# Fitting an antibody to an ArsR family regulator

How do you grip a surface where acidic and basic side chains sit side by side, with small hydrophobic patches between them? A charge that suits one neighbour may repel the next. That is the problem this site on an ArsR family transcriptional regulator poses for an antibody Fv.

The target sequence: MENKCNCPEELVEGYARKLKVCGHPLRLKMLCLIERQDCCVSELWQCLDQPQPVISQHLAVLKDKGIVDSATEGNKRIYRIVDPFVQNIIAGFDGILPEKSSQ

The starting antibody: VH: EVQLVESGGGLVQPGGSLRLSCAASGFDLSYYFIHWVRQSPGKGLEWVARIKKSGSSERYADSVKGRFTISADTSKNTAYLQMNSLRAEDTAIYYCSREGRYSGRGFEYWGQGTLVTVSS VL: DIQMTQSPILLSASVGDRVTITCRASQDIHNFLAWYQQRTNGSPRLLIYSADNLASGVPSRFSGSRSGTDFTLTISSLQPEDIADYYCQQDFFSRYTFGAGTKVEIK

Backbone model:
């Protein structure tokens, strides 16, 4: 009967902004690789066959929006998804990337 | 039932070598990070190494780098720790553990441990 | 490397007491902090992951919390079976640093 949605407007707008940032194909691939802890976090450009400056620009966008964070480990910079909403979304994509090494 | 069973511990002289095994059952080892964590009376728990067979993701603690090698055999669903140039400070109980597939989920499964003693 | 400073080293309490164990990270690790229990002659057992999530099969008297780089494990009502060593661990960076441990005993 009641059509009125009682969704907190500030929460929905926040999620929408995060989804828009994640909605770039390259950023989505980067997030999937980072979340799975699969490979070459410090060398995402090699795994994705993209120039290093392009990957670095996208990482900066993700970090600026609070979706990922980085730390220096030795002479490498590693990244993790730190936003709980994005973590849950990306974990749901487990079946999107093939399990290449399972062969 | 997820299980991890370590074996291969024993007494070895300084400078010697030993290979530990971690036999996994109840899951496919290739999709998870498998860790070696050791515990000694003076130092508590110390992470040693990790591997995920589905990627080139071997990592080592600085204290063992160049001396220890972690590997896995997916056909036997078993991880290994090859320990070379052993020192007295490597004496510990060595545990095998499984980290989840996703960040921040901790080491949920642990084996019973295998004792390595490095002594003359 | 990230240092995990755990306190106290030894905690003596009575059955039924509320006990707390703290762990401080030397730098920001967000919520990437786990707590483990280890009974005498036992293997480590995961209690808490992601700072405040209770692991499967762990009694609800255990809880975790975070304030910045300070993390707390709480046992709301200490039971005899809670006699054990407790360890925190960061899992934000690949080096997986543990705290030095806290021995909990019944006085």
């Amino acid at each position: 009967m009641e059509n009125k949605c009682n969704c907190p407007e500030e929460l929905v707008e926040g999620y929408a902004r995060k989804l828009k940032v994640c909605g770039h194909p390259l950023r989505l691939k980067m997030l999937c690789l980072i979340e799975r802890q699969d490979c070459c976090v410090s060398e995402l450009w090699q795994c994705l066959d993209q120039p290093q400056p392009v990957i670095s620009q996208h990482l900066a966008v993700l970090k600026d929006k609070g979706i990922v964070d980085s730390a220096t480990e030795g002479n490498k910079r590693i990244y993790r998804i730190v936003d709980p909403f994005v973590q849950n979304i990306i974990a749901g994509f487990d079946g999107i990337l093939p399990e290449k090494s399972s062969q | 039932e997820v299980q991890l069973v370590e074996s291969g511990g024993g007494l070895v002289q300084p400078g010697g070598s030993l290979r530990l095994s971690c036999a996994a059952s109840g899951f496919d080892l290739s999709y998870y990070f498998i860790h070696w964590v050791r515990q000694s009376p003076g130092k508590g728990l110390e992470w040693v190494a990790r591997i995920k067979k589905s990627g080139s993701s071997e990592r080592y603690a600085d204290s063992v780098k160049g001396r220890f090698t972690i590997s896995a055999d997916t056909s036997k669903n078993t991880a290994y720790l090859q320990m070379n140039s052993l020192r007295a400070e490597d004496t510990a109980i060595y545990y095998c553990s499984r980290e989840g597939r996703y960040s921040g989920r901790g080491f949920e499964y642990w084996g019973q441990g295998t004792l390595v003693t490095v002594s003359s | 490397d990230i240092q995990m400073t755990q306190s106290p080293i030894l905690l003596s309490a009575s059955v039924g007491d509320r006990v707390t164990i703290t762990c401080r990270a030397s730098q920001d690790i967000h919520n990437f902090l786990a707590w483990y229990q280890q009974r005498t002659n036992g293997s480590p057992r995961l209690l808490i992951y992601s700072a405040d999530n209770l692991a499967s099969g762990v009694p609800s008297r255990f809880s975790g919390s975070r304030s910045g780089t300070d993390f707390t494990l709480t046992i709301s009502s200490l039971q005899p079976e809670d006699i054990a060593d407790y360890y925190c661990q960061q899992d934000f960076f690949s080096r997986y640093t543990f705290g030095a441990g806290t021995k909990v005993e019944i006085k």

Residues are numbered sequentially along each chain. Each mutant is compared with the reference, the best design so far. All structures and effects come from comparing computed models of the interface, and none is measured.

1. Does light-chain F32D with light-chain R95K lose or gain affinity? It is predicted to lose a great deal. Light-chain Phe32 rests against the target's Arg80 and Val82, while light-chain Arg95 only grazes target Glu73. The mutant cannot be placed reliably, so its contacts are unknown. Trading an aromatic ring for a small acid is a plausible cause, but the mutations are not separated.

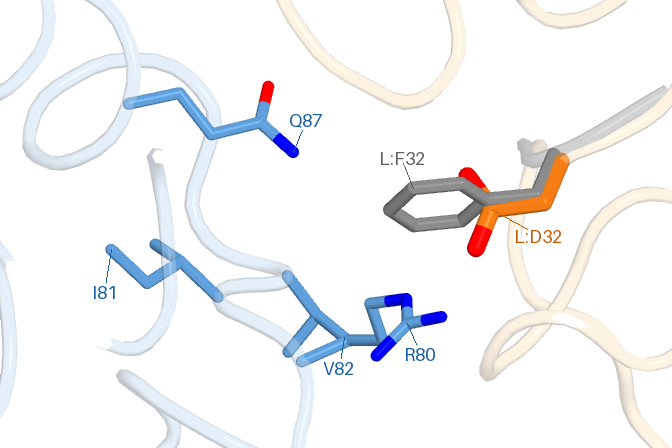
Light-chain F32D laid onto the earlier pose, with the old side chain gray, the new one orange, and target Arg80, Ile81, Val82 and Gln87 blue. Each close-up shows one of several predicted models, with close polar atoms joined by dashes; some don't hold up in repeat predictions, and the text doesn't count them.

2. What's the verdict on heavy-chain Y31F with light-chain F32M? Unfavourable, with weaker predicted binding. Heavy-chain Tyr31 hardly reaches target Glu99, so suspicion falls on light-chain position 32, where flexible methionine may be a poor substitute for a flat ring. There is no dependable model of this complex to confirm that.

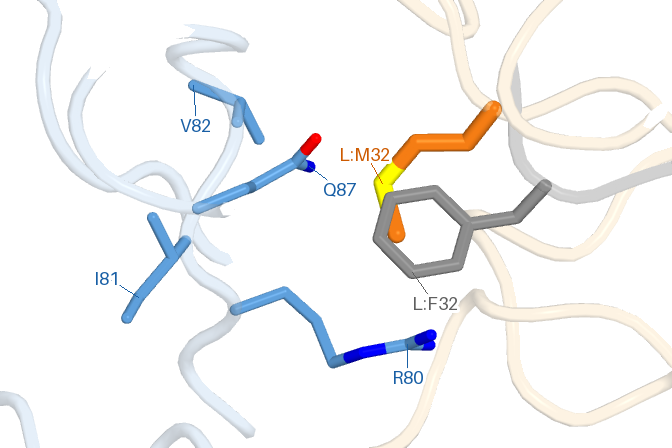
Light-chain F32M beside target Arg80, Ile81, Val82 and Gln87.

3. Does heavy-chain S103P reduce affinity for the target? No, predicted affinity stays about as it is. The serine, in CDR-H3, skims the target's Ile34, Glu35, Gln37 and Arg80. Proline settles against Gln37, but that brings no clear benefit, and the starting antibody remains the reference.

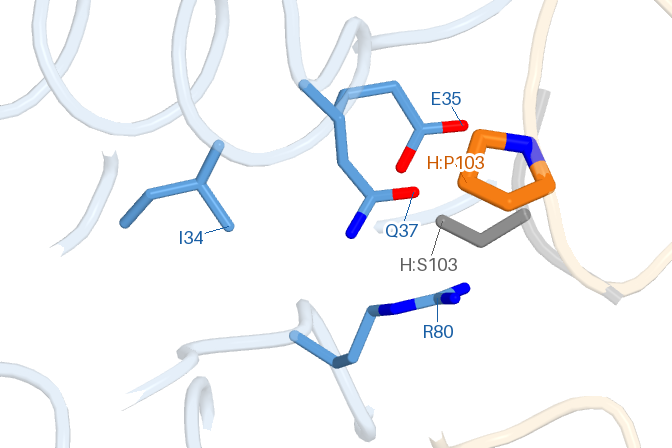
Heavy-chain S103P with target Ile34, Glu35, Gln37 and Arg80.

4. Does light-chain H30Y improve or worsen binding? Neither; it looks neutral in the prediction. Either ring at this CDR-L1 position hydrogen-bonds to target Asp69 and lies against both it and Val82, so tyrosine seems to do the same job. Light-chain Asn31 gains a hydrogen bond to target Gln87, but the mutation is not kept.

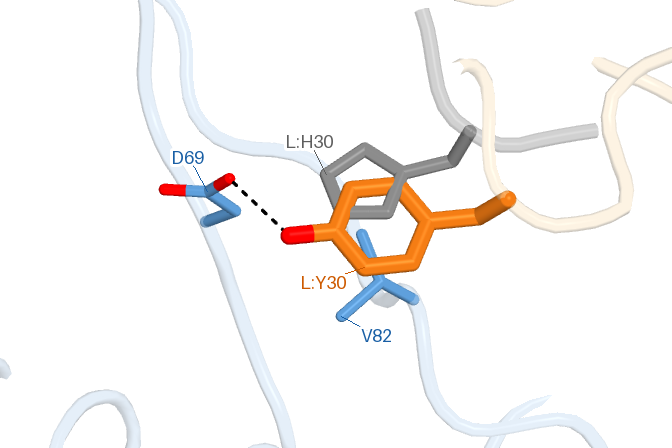
Light-chain H30Y with target Asp69 and Val82.

5. Does heavy-chain R59E cost us anything in binding? No, it gains predicted binding. This CDR-H2 arginine holds a positive charge near target Lys76. Glutamate turns that repulsion into a salt bridge, which probably outweighs its own closeness to target Glu73. Elsewhere, heavy-chain Tyr31 meets target Lys100, and heavy-chain Glu99 and Ser103 engage target Gln37. This mutant becomes the reference.

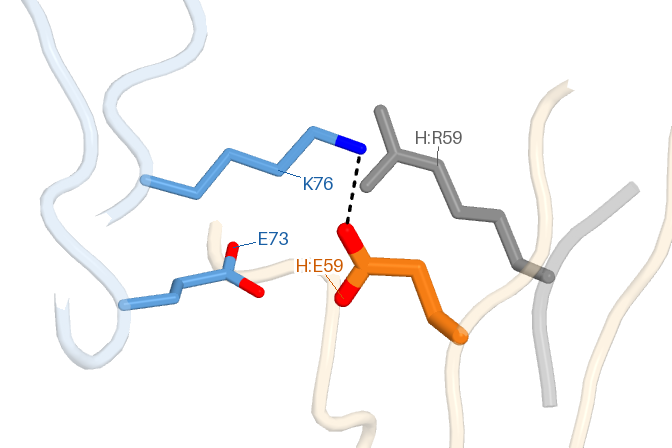
Heavy-chain R59E with target Glu73 and Lys76.

6. Does light-chain F32Y strengthen the antibody's hold? No, modelled binding stays roughly where it is. Phenylalanine touches the target's Arg80, Ile81 and Val82. Tyrosine keeps the Arg80 contact and exchanges the others for a hydrogen bond to the Ile81 backbone. Heavy-chain hydrogen bonds to target Gln37 and Arg80 also disappear, so gains and losses may cancel. The reference is unchanged.

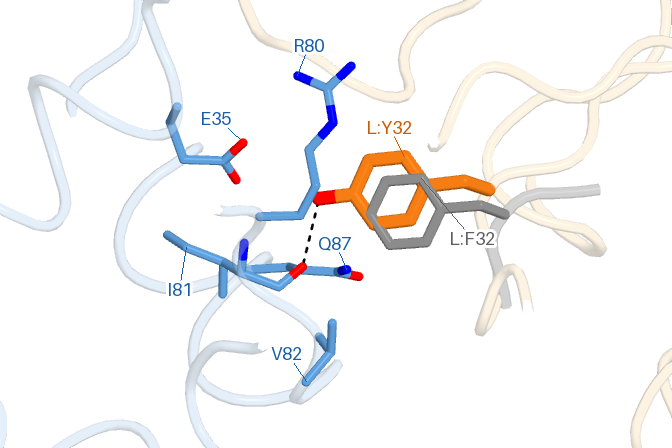
Light-chain F32Y with target Glu35, Arg80, Ile81, Val82 and Gln87.

7. Is affinity lost or gained when heavy-chain Y31K joins light-chain F32Y and S94T? It is gained, the prediction says. Heavy-chain Lys31 gives up the tyrosine's contact with target Lys100 and just reaches target Glu99. Light-chain Tyr32 bonds to the backbone of target Ile81 while leaning on Arg80 and Ile81, and light-chain Thr94 preserves the serine's hydrogen bonds to target Glu73. Like-charge encounters also ease at heavy-chain Arg50 and Glu59. F32Y alone is neutral, so the gain presumably needs one or both of its companions. All three carry forward.

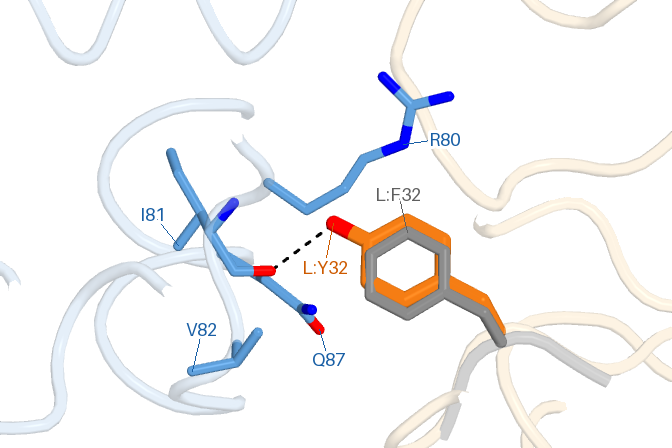
Light-chain F32Y in the combined mutant, with target Arg80, Ile81, Val82 and Gln87.

8. What's the verdict on heavy-chain Y102H with light-chain D91S? Favourable: predicted binding improves. In CDR-H3, Tyr102 lies against the target's Glu35, Arg36, Ala91 and Asp94, hydrogen-bonding to Asp94. Histidine lets go of Arg36 but bonds to both acids, a role that suits its two ring nitrogens. Light-chain residue 91 only brushes target Arg80 before and after, though removing its charge could matter too. The credit cannot be divided, and both mutations enter the reference.

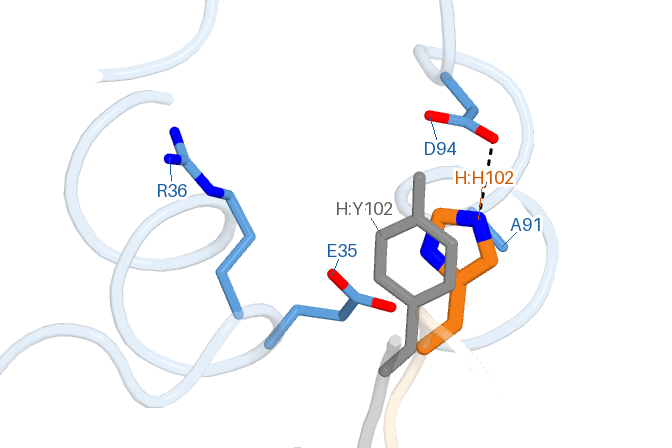
Heavy-chain Y102H with target Glu35, Arg36, Ala91 and Asp94.

9. Does heavy-chain S103Y reduce affinity? No, it leaves computed affinity much as it is. Like serine, tyrosine bonds to target Glu35 through its backbone, and it also reaches the target's Asp38 and Arg80, hydrogen-bonding to the latter. Meanwhile, the salt bridge to Asp38 passes from heavy-chain Lys52 to Arg50. The added contacts yield no clear gain, so serine stays.

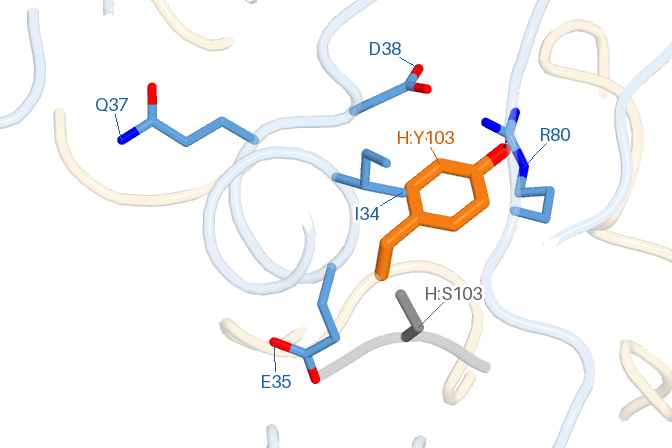
Heavy-chain S103Y with target Ile34, Glu35, Gln37, Asp38 and Arg80.

10. Does heavy-chain R101Y improve or worsen binding to the target? Neither; the predicted effect is neutral. Arginine forms salt bridges with the target's Asp94 and Glu99, whereas tyrosine simply rests on Asp94. Heavy-chain Lys31 picks up the bridge to target Glu99, which may cushion the loss. The reference keeps arginine.

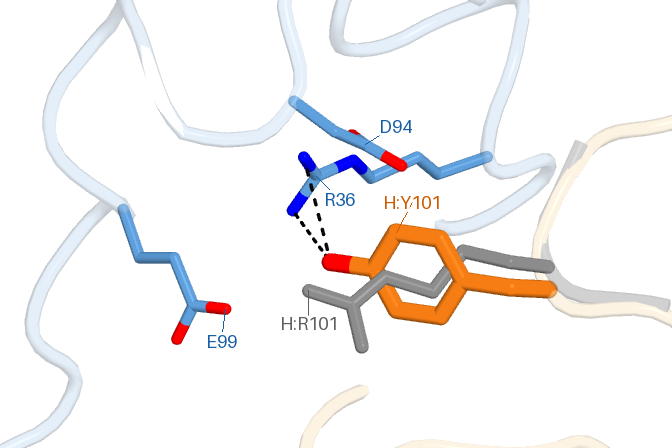
Heavy-chain R101Y with target Arg36, Asp94 and Glu99.

11. Does heavy-chain H102K with light-chain S91D cost us anything? Yes, some predicted binding is lost. Lysine makes a salt bridge to target Asp94 and bonds to the backbone of target Ala91, but lacks histidine's hydrogen bond to target Glu35. The restored light-chain Asp91 bonds through its backbone to target Arg80. Histidine may fit the pair of acids better, or the returning aspartate may be the liability. Neither mutation is kept.

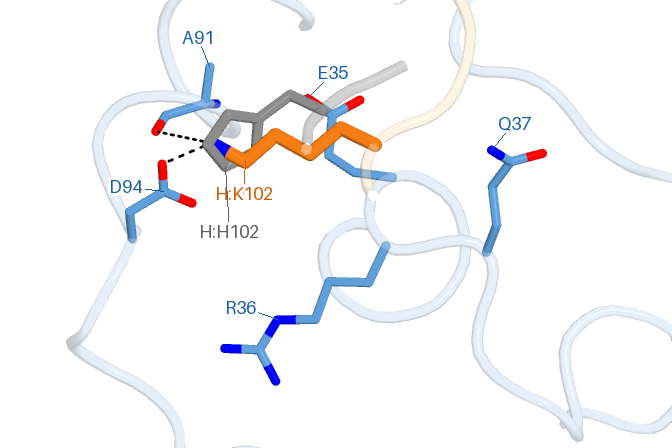
Heavy-chain H102K with target Glu35, Arg36, Gln37, Ala91 and Asp94.

12. Do light-chain Y32F and F93W strengthen the grip? No, binding is predicted to weaken. Light-chain Phe32 regains target Val82 but loses the hydrogen bond to the Ile81 backbone. In CDR-L3, the bulkier Trp93 keeps the target's Ala71 and Glu73 but trades Ile78 for Thr72, and light-chain Phe92 loses Ile78 too. Since the two rings at position 32 perform alike in mutant 6, tryptophan is the likelier culprit, although the background differs. The reference stands.

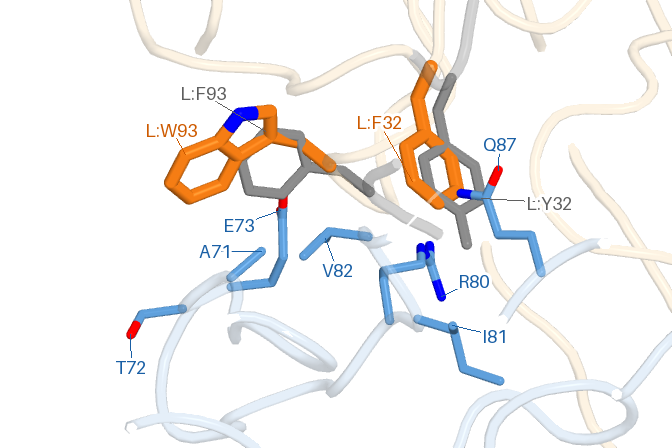
Light-chain F93W and Y32F with target Ala71, Thr72, Glu73, Arg80, Ile81, Val82 and Gln87.

13. Does light-chain Y32D lose or gain affinity relative to the reference? It loses predicted affinity by a wide margin. Tyrosine's packing against target Arg80 and Ile81 vanishes, along with its hydrogen bond. Aspartate scarcely reaches target Gln87, and light-chain Asn31 loses its bond to that residue. No salt bridge to Arg80 forms in return. This single mutation suggests that the position needs a broad ring more than an opposite charge, in keeping with mutants 1 and 2.

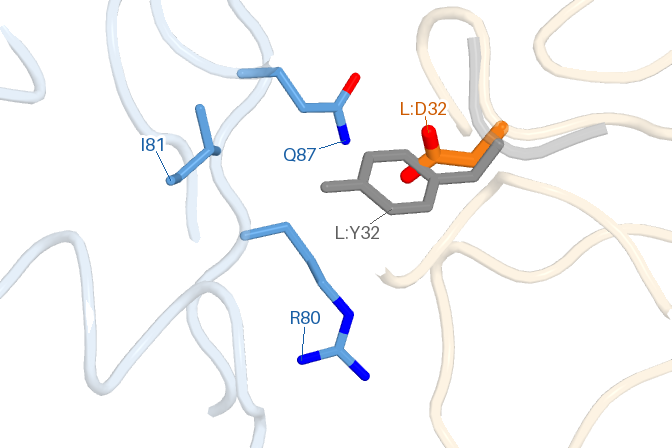
Light-chain Y32D with target Arg80, Ile81 and Gln87.

14. What's the verdict on heavy-chain K52H with light-chain H30D and R95A? Unfavourable, with far weaker predicted binding. In the reference, heavy-chain Lys52 pairs with target Asp38 and bonds to the backbone of target Arg36. Light-chain His30 bonds to target Asp69, and the backbone of light-chain Arg95 to target Glu73. Losing a salt bridge and putting an acid beside Asp69 could both hurt, but the mutant's placement is too uncertain to tell. All three are dropped.

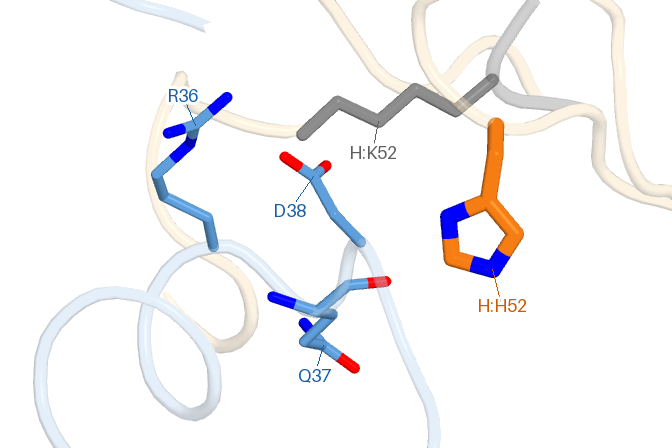
Heavy-chain K52H laid onto the earlier pose, with target Arg36, Gln37 and Asp38.

15. Does heavy-chain S54P reduce affinity? No, it is expected to stay about the same. This CDR-H2 serine sits at the fringe, near the target's Asp38 and Lys100 to Ser102, and proline makes no lasting contact. Light-chain Tyr32 loses its packing against target Ile81, apparently at little cost. Serine is retained.

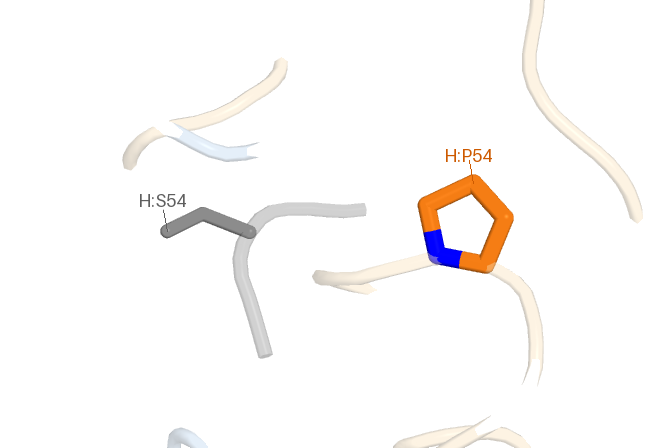
Heavy-chain S54P, with the old antibody laid onto the new pose and no target residue near enough to draw.

The best design overall is mutant 8, carrying heavy-chain Y31K, R59E and Y102H with light-chain F32Y, D91S and S94T. Its interface is modelled with confidence, and it is predicted to bind far better than the starting antibody.

Its sequence: VH: EVQLVESGGGLVQPGGSLRLSCAASGFDLSKYFIHWVRQSPGKGLEWVARIKKSGSSEEYADSVKGRFTISADTSKNTAYLQMNSLRAEDTAIYYCSREGRHSGRGFEYWGQGTLVTVSS VL: DIQMTQSPILLSASVGDRVTITCRASQDIHNYLAWYQQRTNGSPRLLIYSADNLASGVPSRFSGSRSGTDFTLTISSLQPEDIADYYCQQSFFTRYTFGAGTKVEIK

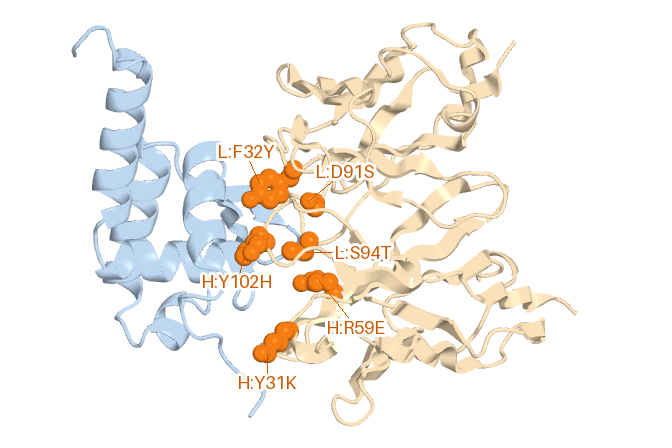
The final complex, with the target pale blue, the antibody pale orange, and side chains that differ from the start as orange spheres.

What does this target want from a binder? On the heavy chain, the predictions favour locally matched charges: an acid at 59 facing target Lys76, and probably a base at 52 facing target Asp38. They also favour heavy-chain His102 between the target's Glu35 and Asp94, at least when paired with light-chain Ser91. Heavy-chain positions 54, 101 and 103 tolerate the substitutions tried without benefiting.

On the light chain, the predictions favour tyrosine or phenylalanine at 32 against target Arg80 and Ile81, a hydrogen-bonding ring at 30 beside target Asp69, phenylalanines at 92 and 93 over target Ile78, and a small hydroxyl side chain at 94 for target Glu73. They argue most clearly against aspartate at light-chain 32 and arginine at heavy-chain 59. Methionine at light-chain 32, aspartate at light-chain 30, tryptophan at light-chain 93 and lysine at heavy-chain 102 also look risky, though each appears only alongside other mutations.